# Mutations in an antibody Fv directed at a Sulfuricurvum FeoA family protein

The target is a FeoA family protein from unclassified Sulfuricurvum.

Target sequence: MNLLETCVNEKCRVLSIALDDTLKDHLCAMGICPNATLCVKRYGLFKSSVQVQIGERVVALGKDQARHIEIRVA

Starting Fv, with each chain numbered sequentially: VH: EVQLVQSGPEVKKPGASIKVSCRASGYTDTSYNMTWVRQAPGQGLEWMGWILVGYGITNSAQKFQGRVTMTTDTSTSTAYMEVRSLRSDDTAVYYCARSRGLKDPHDYMKYWGQGTLVTVSS VL: DIVMTQSPLSLPVTLGQPASISCRSSRGLVNSKGNILLNWFQQRPGQSPRRLIHNLSNRDSGVPDRFSGSGSRTDFTLKISRVEAEDVGVYYCMQSYEPQLTFGQGTKVEIK

Structure prediction before any mutation:
């Protein structure tokens, strides 16, 4: 399942990120990398955006990034 | 040579919103980190947040979450930062500052705009 | 958030003499690649900030070689080998180790 397909406040584990290497480096610098734990805090209108919590950080992603982040419920 | 030109100074009443623009020209990369920093009169620099231009990914300081929106218009090479529900303690000079590019995810604030004075008074 | 603490907050200097500004972080700033993600900015009176040094010790282009950065783990120093009149202003350290960026309080440098 991808990051658009989970519930708010559900603890998830990142399995893989199918995005370009530059963007993966930036996501990993934010703590979004394979095997990381995160949860969705909020979806925007029609899931156009995803607000994700990683530890103490909250990061907003677009739908196009979020659908390429594969997760499982932890 | 990268240049950042910001919109002009504004006076606002409490409860209003402000949208500051920052136009980039002369680049080293087409995608970059645009960071927003403010400086209240006589005070130090305060990080507000950043946006990854090209991707639209944002990261904001906790005190501004829910009040600040950062966007871009790639067709005009312009970034925008909006602060809603303004208070008198939001009076500051607001700066945009961009990275060289996105190759280094830790590169920040190489090129700076001239600043935009926003005054919030009743 | 990573707290950045500068000292002194006010630094009167004599032209032609060396000056040092200290910055301490609440945690180590070394990333997995071995880079120390501490940066220095200068703000001259009435101007926008300018980045002087990135990644501890790398001078940005156009920055005079009288500016140098050094330090280890949590304790960092910006040095000006021979102060010039144009060096008046406020200097800030900033960590870029976490994407939640934080600045020190600033050190005001003035000619005495």
């Amino acid at each position: 399942m991808n990051l658009l397909e989970t519930c708010v406040n559900e603890k998830c584990r990142v399995l893989s990120i199918a995005l370009d290497d530059t963007l993966k480096d930036h996501l990993c610098a934010m703590g979004i990398c394979p095997n990381a734990t995160l949860c969705v805090k909020r979806y925007g209108l029609f899931k156009s955006s995803v607000q994700v919590q990683i530890g103490e950080r909250v990061v907003a992603l677009g739908k196009d990034q979020a659908r390429h982040i594969e997760i499982r419920v932890a | 040579e990268v240049q950042l030109v910001q919109s002009g100074p504004e006076v606002k009443k409490p409860g209003a919103s402000i949208k500051v623009s920052c136009r980039a020209s002369g680049y080293t990369d087409t995608s970059y980190n645009m960071t927003w920093v403010r400086q209240a009169p006589g005070q130090g620099l305060e990080w507000m947040g950043w946006i990854l231009v090209g991707y639209g990914i944002t990261n904001s300081a906790q005190k501004f979450q829910g009040r600040v929106t950062m966007t871009t218009d790639t067709s005009t090479s312009t970034a925008y930062m909006e602060v809603r529900s303004l208070r008198s303690d939001d009076t500051a000079v607001y700066y945009c500052a961009r990275s060289r590019g996105l190759k280094d995810p830790h590169d920040y604030m190489k090129y700076w705009g001239q600043g935009t004075l926003v005054t919030v008074s009743s | 958030d990573i707290v950045m603490t500068q000292s002194p907050l006010s630094l009167p200097v004599t032209l032609g003499q060396p000056a040092s500004i200290s910055c301490r972080s609440s945690r180590g700033l070394v990333n997995s690649k071995g880079n120390i993600l501490l940066n220095w900015f200068q703000q001259r009176p009435g101007q926008s900030p300018r980045r002087l040094i990135h990644n501890l010790s790398n001078r940005d282009s156009g920055v005079p070689d009288r500016f140098s950065g050094s330090g280890s783990r949590t304790d960092f120093t910006l040095k000006i080998s021979r102060v010039e009149a144009e060096d008046v202003g406020v200097y800030y350290c900033m960590q870029s180790y976490e994407p939640q960026l934080t600045f020190g309080q600033g050190t005001k440098v003035e000619i005495k």

All structures and outcomes described here are computed predictions, and no binding has been measured.

## Heavy L102S

Heavy L102, in CDR-H3, rests against target H26 and hydrogen-bonds to it through the backbone. When L102S is evaluated for its effect on binding, the prediction is unfavorable. Serine keeps the backbone bond but loses the packing, probably because it is too small and polar to cover the histidine ring.

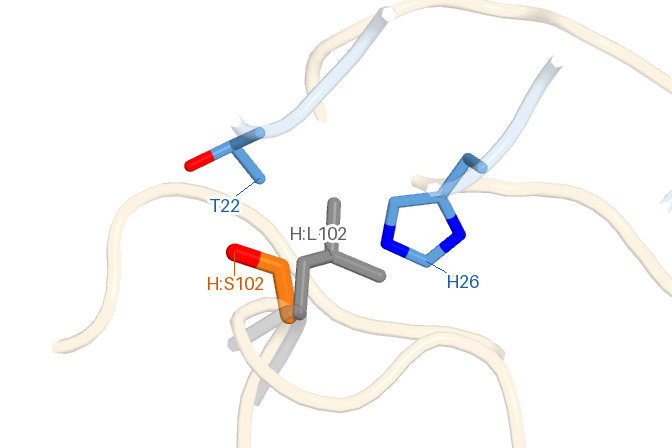
Heavy L102S with target T22 and H26, showing the old side chain in gray, the new one in orange and target residues in blue. In every panel, a dashed line is a polar contact in that particular model; some don't hold up in repeat predictions, and the text doesn't count them.

## Heavy I57D and D104T, light Q100E

Heavy I57, in CDR-H2, nestles among target L23, M30, L61 and Q65, while heavy D104 grazes target H26 and light Q100 grazes target R57. Once these mutations are in the sequence, affinity is expected to be much lower. The variant cannot be placed reliably on the target. Burying aspartate in a largely hydrophobic patch is a plausible cause, although no mutation is isolated.

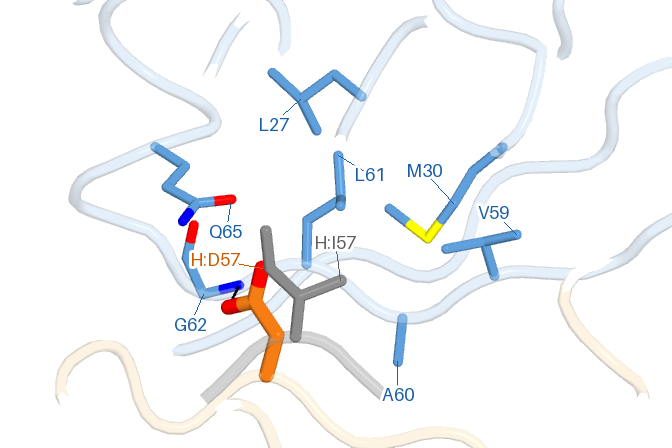
Heavy I57D with target L27, M30, L61 and Q65.

## Heavy L102I

Isoleucine replaces the heavy-chain leucine lying against target H26. The variant's predicted grip tightens, and the mutation is carried forward. Isoleucine preserves both interactions with H26 and also reaches target T22, suggesting that its branched shape covers more of this helix. The gain comes even though heavy Y55 loses its hydrogen bond to target D20.

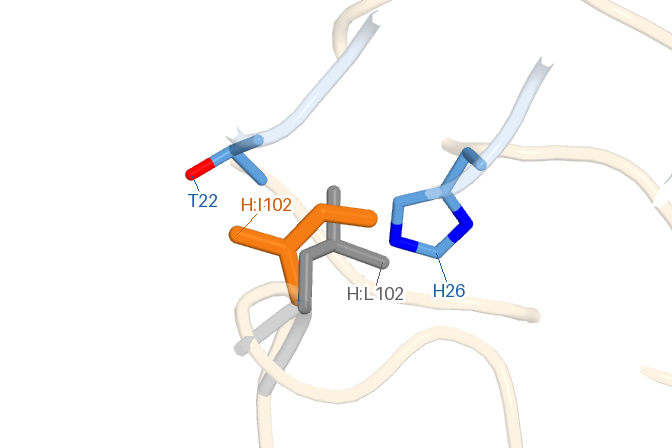
Heavy L102I with target T22 and H26.

## Heavy I57Y

In the best design so far, heavy I57 contacts target M30, L61 and Q65. What I57Y does to modelled binding is weaken it greatly. Tyrosine additionally reaches target L23 and L27, but the backbone hydrogen bond between heavy Y55 and target Q65 disappears. The ring may be too bulky to fit without displacing its own loop.

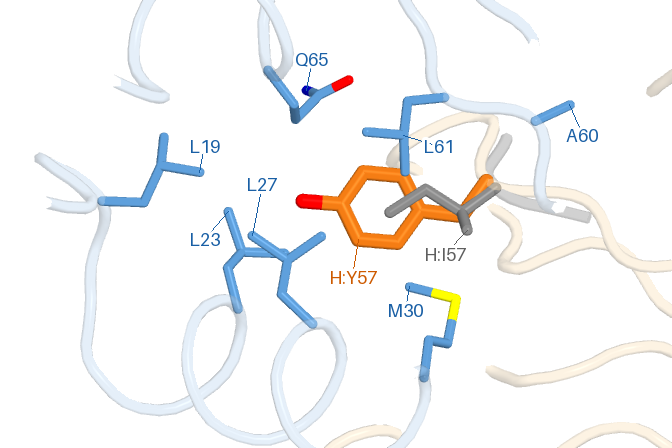
Heavy I57Y with target L23, L27, M30, L61 and Q65.

## Heavy L52H, I57N and T58L

Heavy L52 leans on target H26, heavy I57 occupies the patch around target M30, and heavy T58 pairs backbones with target A60. Together, the mutations appear to impair predicted binding severely. No dependable binding orientation emerges. Making two hydrophobic contact residues polar may be responsible, but the three effects cannot be separated.

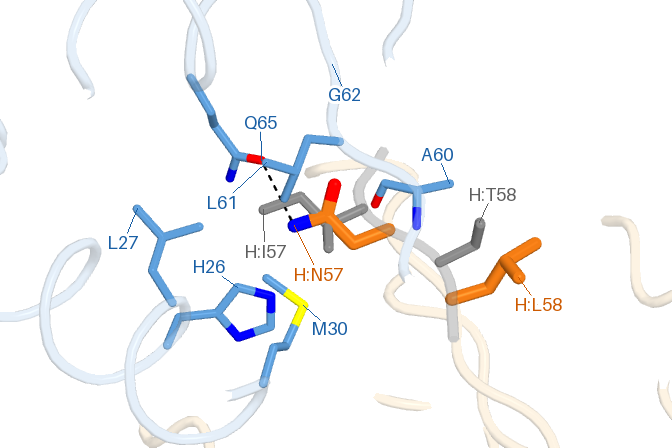
Heavy I57N and T58L with target M30, A60, L61 and Q65.

## Light V30L

Light V30, in CDR-L1, has no persistent contact with the target. The computed effect of V30L on binding is roughly neutral, and valine is retained. Leucine likewise finds no partner on the target, which probably explains why this conservative mutation matters so little.

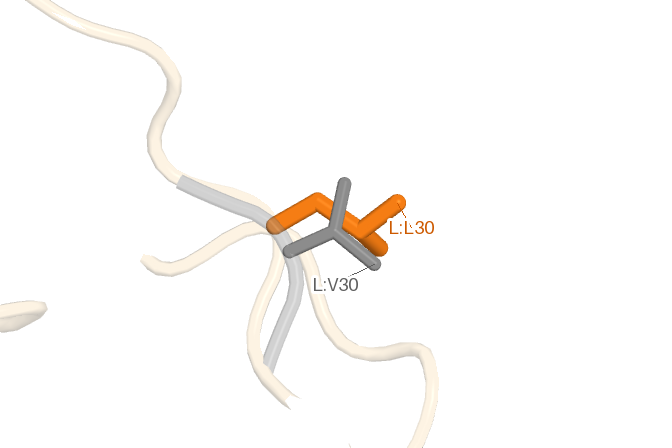
Light V30L, with no target residue near enough to draw.

## Heavy D29L and G101S, light L56V

None of these residues, in CDR-H1, CDR-H3 and CDR-L2 respectively, touches the target consistently. With all three mutations present, predicted affinity is far lower. The arrangement of the complex becomes uncertain, and direct contacts do not explain why. Altered loop conformations are one possibility.

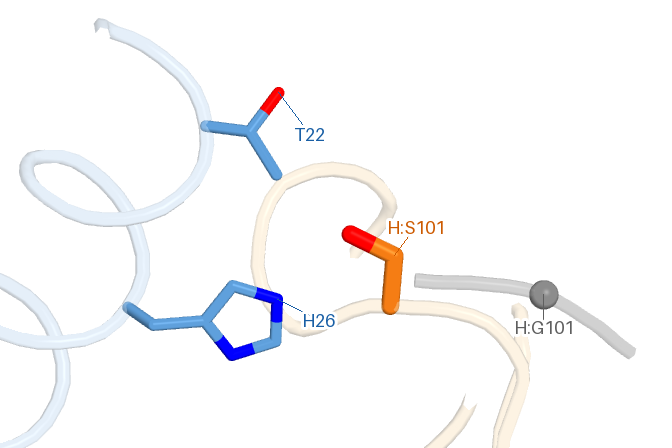
Heavy G101S, superimposed on the earlier design's pose, with target T22 and H26.

## Heavy G56D, light L37Y and P99M

Heavy G56 brushes target A60, light L37 has no stable target contact, and light P99 sits against target A29, M30 and R57. This variant's modelled grip loosens. Heavy D56 gains a main-chain hydrogen bond with target G62, light Y37 remains unengaged, and light M99 keeps A29 and M30 but loses R57. That lost contact, or the loss of glycine's flexibility, could contribute.

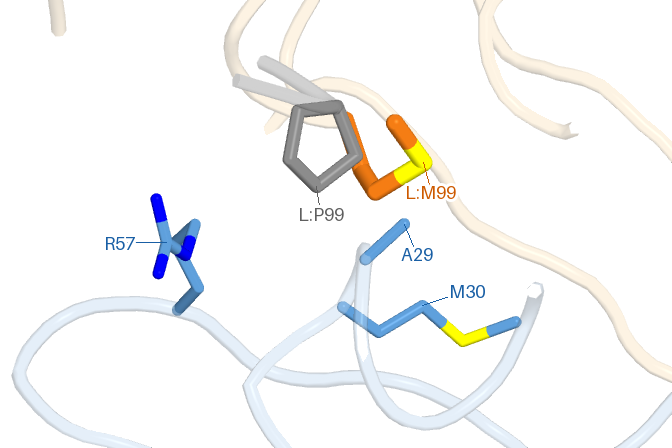
Light P99M with target A29, M30 and R57.

## Heavy D104H

Heavy D104 makes only glancing contact with target H26. What D104H is predicted to do is weaken binding sharply. Histidine engages H26 just as faintly, but packing against target A29 passes from heavy P105 to heavy H106. The aspartate may therefore help hold CDR-H3 in shape.

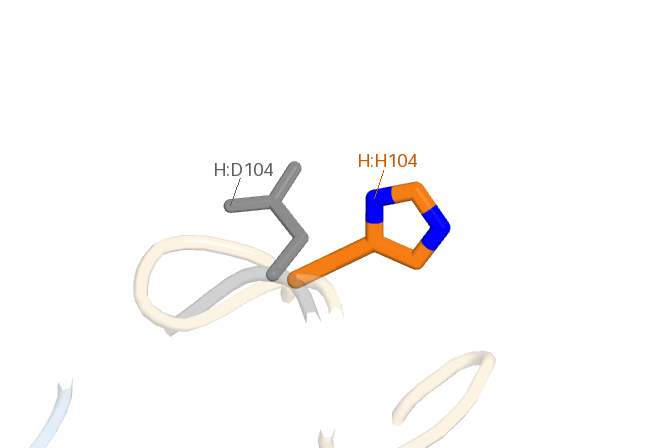
Heavy D104H, with no target residue near enough to draw.

## Heavy H106K

Heavy H106 only skims target A29. In the prediction, H106K appears to impair binding greatly. The Fv no longer adopts a well-defined position on the target. So marginal a contact hardly accounts for this, though a flexible, charged lysine might unsettle CDR-H3.

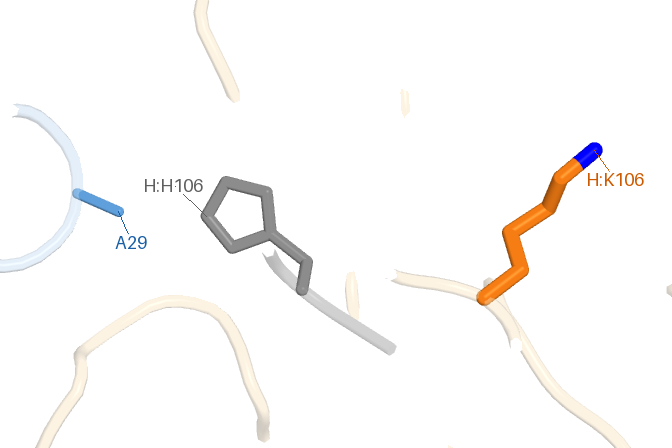
Heavy H106K, superimposed on the earlier design's pose, with target A29.

## Heavy I102L, light N31S and Q100L

Heavy I102, which here reverts to leucine, contacts target T22 and H26. Light N31 has no lasting target contact, and light Q100 lies against target R57. The predicted effect on binding is favorable, and all three mutations enter the best design so far.

Heavy L102 gives up T22 and light S31 stays unengaged, while light L100 packs against both target E56 and R57. Heavy W47 now also meets R57, and heavy N59 hydrogen-bonds to it while touching target V59. Light L100 may suit the aliphatic stem of the arginine and help both chains close around it, although its contribution is not isolated.

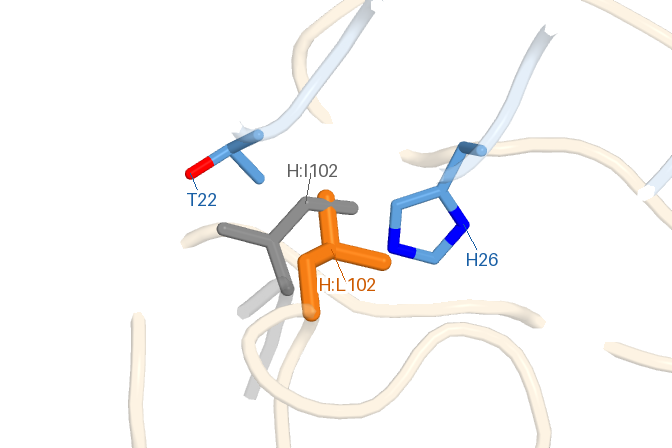
Heavy I102L with target T22 and H26.

## Heavy R100L

Heavy R100, in CDR-H3, makes no sustained contact with the target. Once R100L is in the sequence, expected affinity is higher, and the mutation is kept. Leucine does not engage the target either, and heavy Q62 loses a hydrogen bond to target Q53, so the contacts leave the gain unexplained.

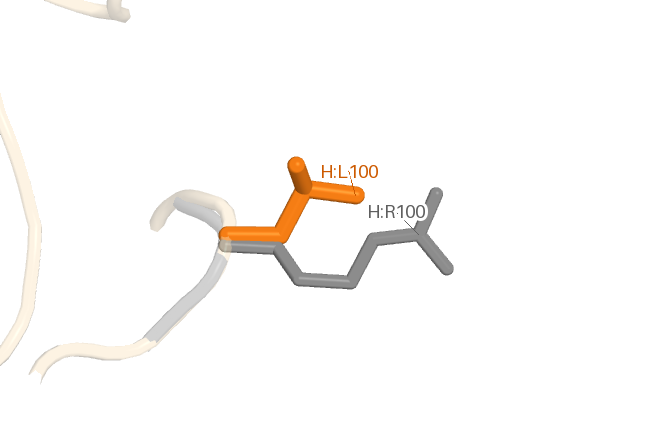
Heavy R100L, with no target residue near enough to draw.

## Heavy G56E, L102I and K110A

Heavy G56 lightly touches target A60, heavy L102 covers target H26, and heavy K110 has no regular target partner. The variant's computed grip loosens markedly. Heavy E56 merely grazes target A60 and G62, and heavy A110 remains uninvolved. Heavy I102 again adds target T22, while heavy Y55 loses its bond to target D20. Since L102I alone is favorable in an earlier background, the other mutations are likelier causes.

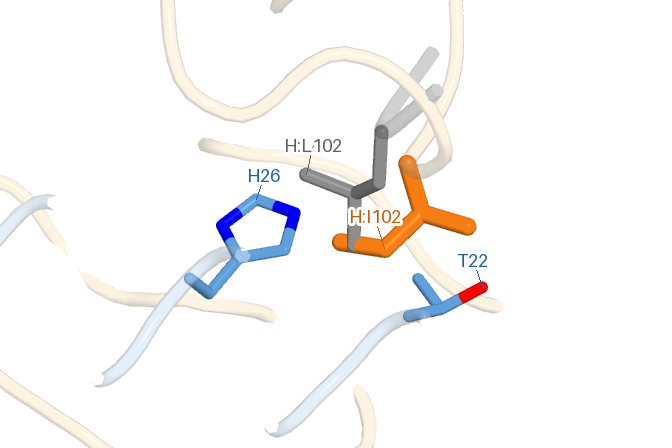
Heavy L102I with target T22 and H26.

## Heavy I57T and N59L, light P99V

Heavy I57 contacts target L23, M30, L61 and Q65, heavy N59 engages target R57 and V59, and light P99 touches target M30 and R57. What these mutations do to predicted binding is weaken it substantially.

Threonine hydrogen-bonds to Q65 but packs only against M30, leucine cannot reproduce the asparagine's hydrogen bond, and valine exchanges R57 for target A29. Heavy W47 also leaves R57, and heavy S60 and Q62 lose their backbone pairing with target V58 and E56. Light E98 gains a salt bridge to R57, while light D1 approaches the like-charged E56. Reduced hydrophobic packing and broken backbone pairing probably outweigh the new polar bonds.

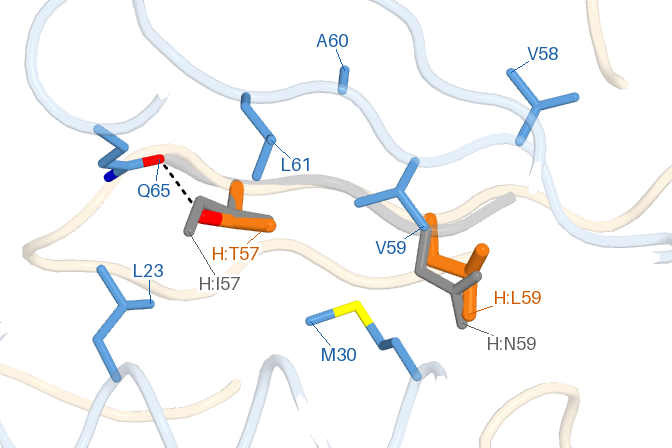
Heavy I57T and N59L with target L23, M30, V58, V59, L61 and Q65.

## Heavy G56F

Heavy G56, in marginal contact with target A60, is now mutated alone. The computed verdict on binding is strongly unfavorable. Phenylalanine packs against target G62 and bonds to its backbone, and light E98 forms a salt bridge with target R57. However, heavy Y55 loses its hydrogen bonds to target D20 and Q65, and heavy W47 parts from R57. As the aspartate and glutamate variants also fare worse, this turn may need a conformation that only glycine adopts easily.

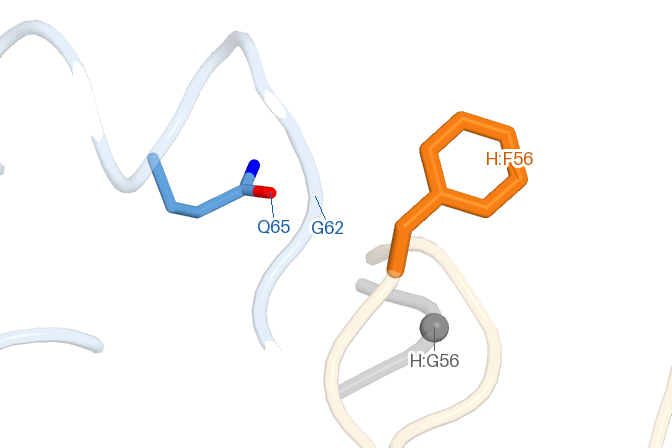
Heavy G56F with target G62 and Q65.

## Heavy R100L, light N31S and Q100L in combination

The best design overall differs from the start by these three mutations and is predicted to bind far better, with a confidently modelled interface.

Final Fv: VH: EVQLVQSGPEVKKPGASIKVSCRASGYTDTSYNMTWVRQAPGQGLEWMGWILVGYGITNSAQKFQGRVTMTTDTSTSTAYMEVRSLRSDDTAVYYCARSLGLKDPHDYMKYWGQGTLVTVSS VL: DIVMTQSPLSLPVTLGQPASISCRSSRGLVSSKGNILLNWFQQRPGQSPRRLIHNLSNRDSGVPDRFSGSGSRTDFTLKISRVEAEDVGVYYCMQSYEPLLTFGQGTKVEIK

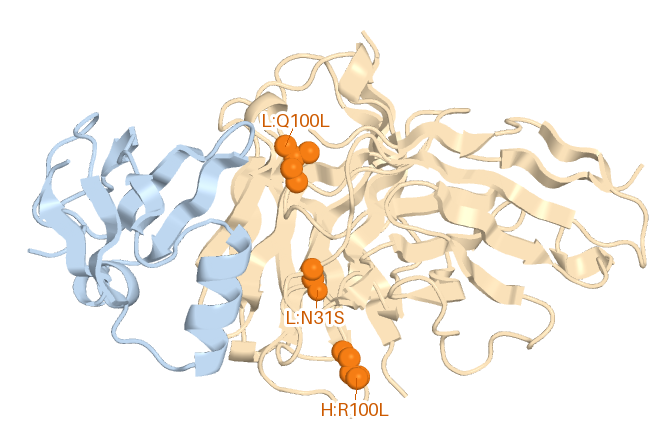
The final complex, with the target in pale blue, the Fv in pale orange and side chains that differ from the start as orange spheres.

The predictions favor hydrophobic side chains of suitable size against the target's helices. Heavy I57 fits among target L23, M30, L61 and Q65, with aromatic heavy W50 on M30 and heavy Y55 on L23. Target H26 is covered by heavy L52, P105 and position 102, where leucine or isoleucine is preferred to serine.

Along the target's strand, they favor backbone pairing of heavy T58, S60 and Q62 with target A60, V58 and the adjoining E56. Target R57 is best enclosed by heavy W47, light P99 and light L100, with heavy N59 supplying a hydrogen bond. Away from direct contact, leucine is preferred to arginine at heavy 100.

The predictions argue against replacing heavy G56, D104 or H106 with the residues tried, and against tyrosine at heavy 57. Smaller polar residues at heavy 57 also look unsuitable, although they occur only in combined variants. Additional contacts are not favored when they cost the existing backbone hydrogen bonds in and around CDR-H2.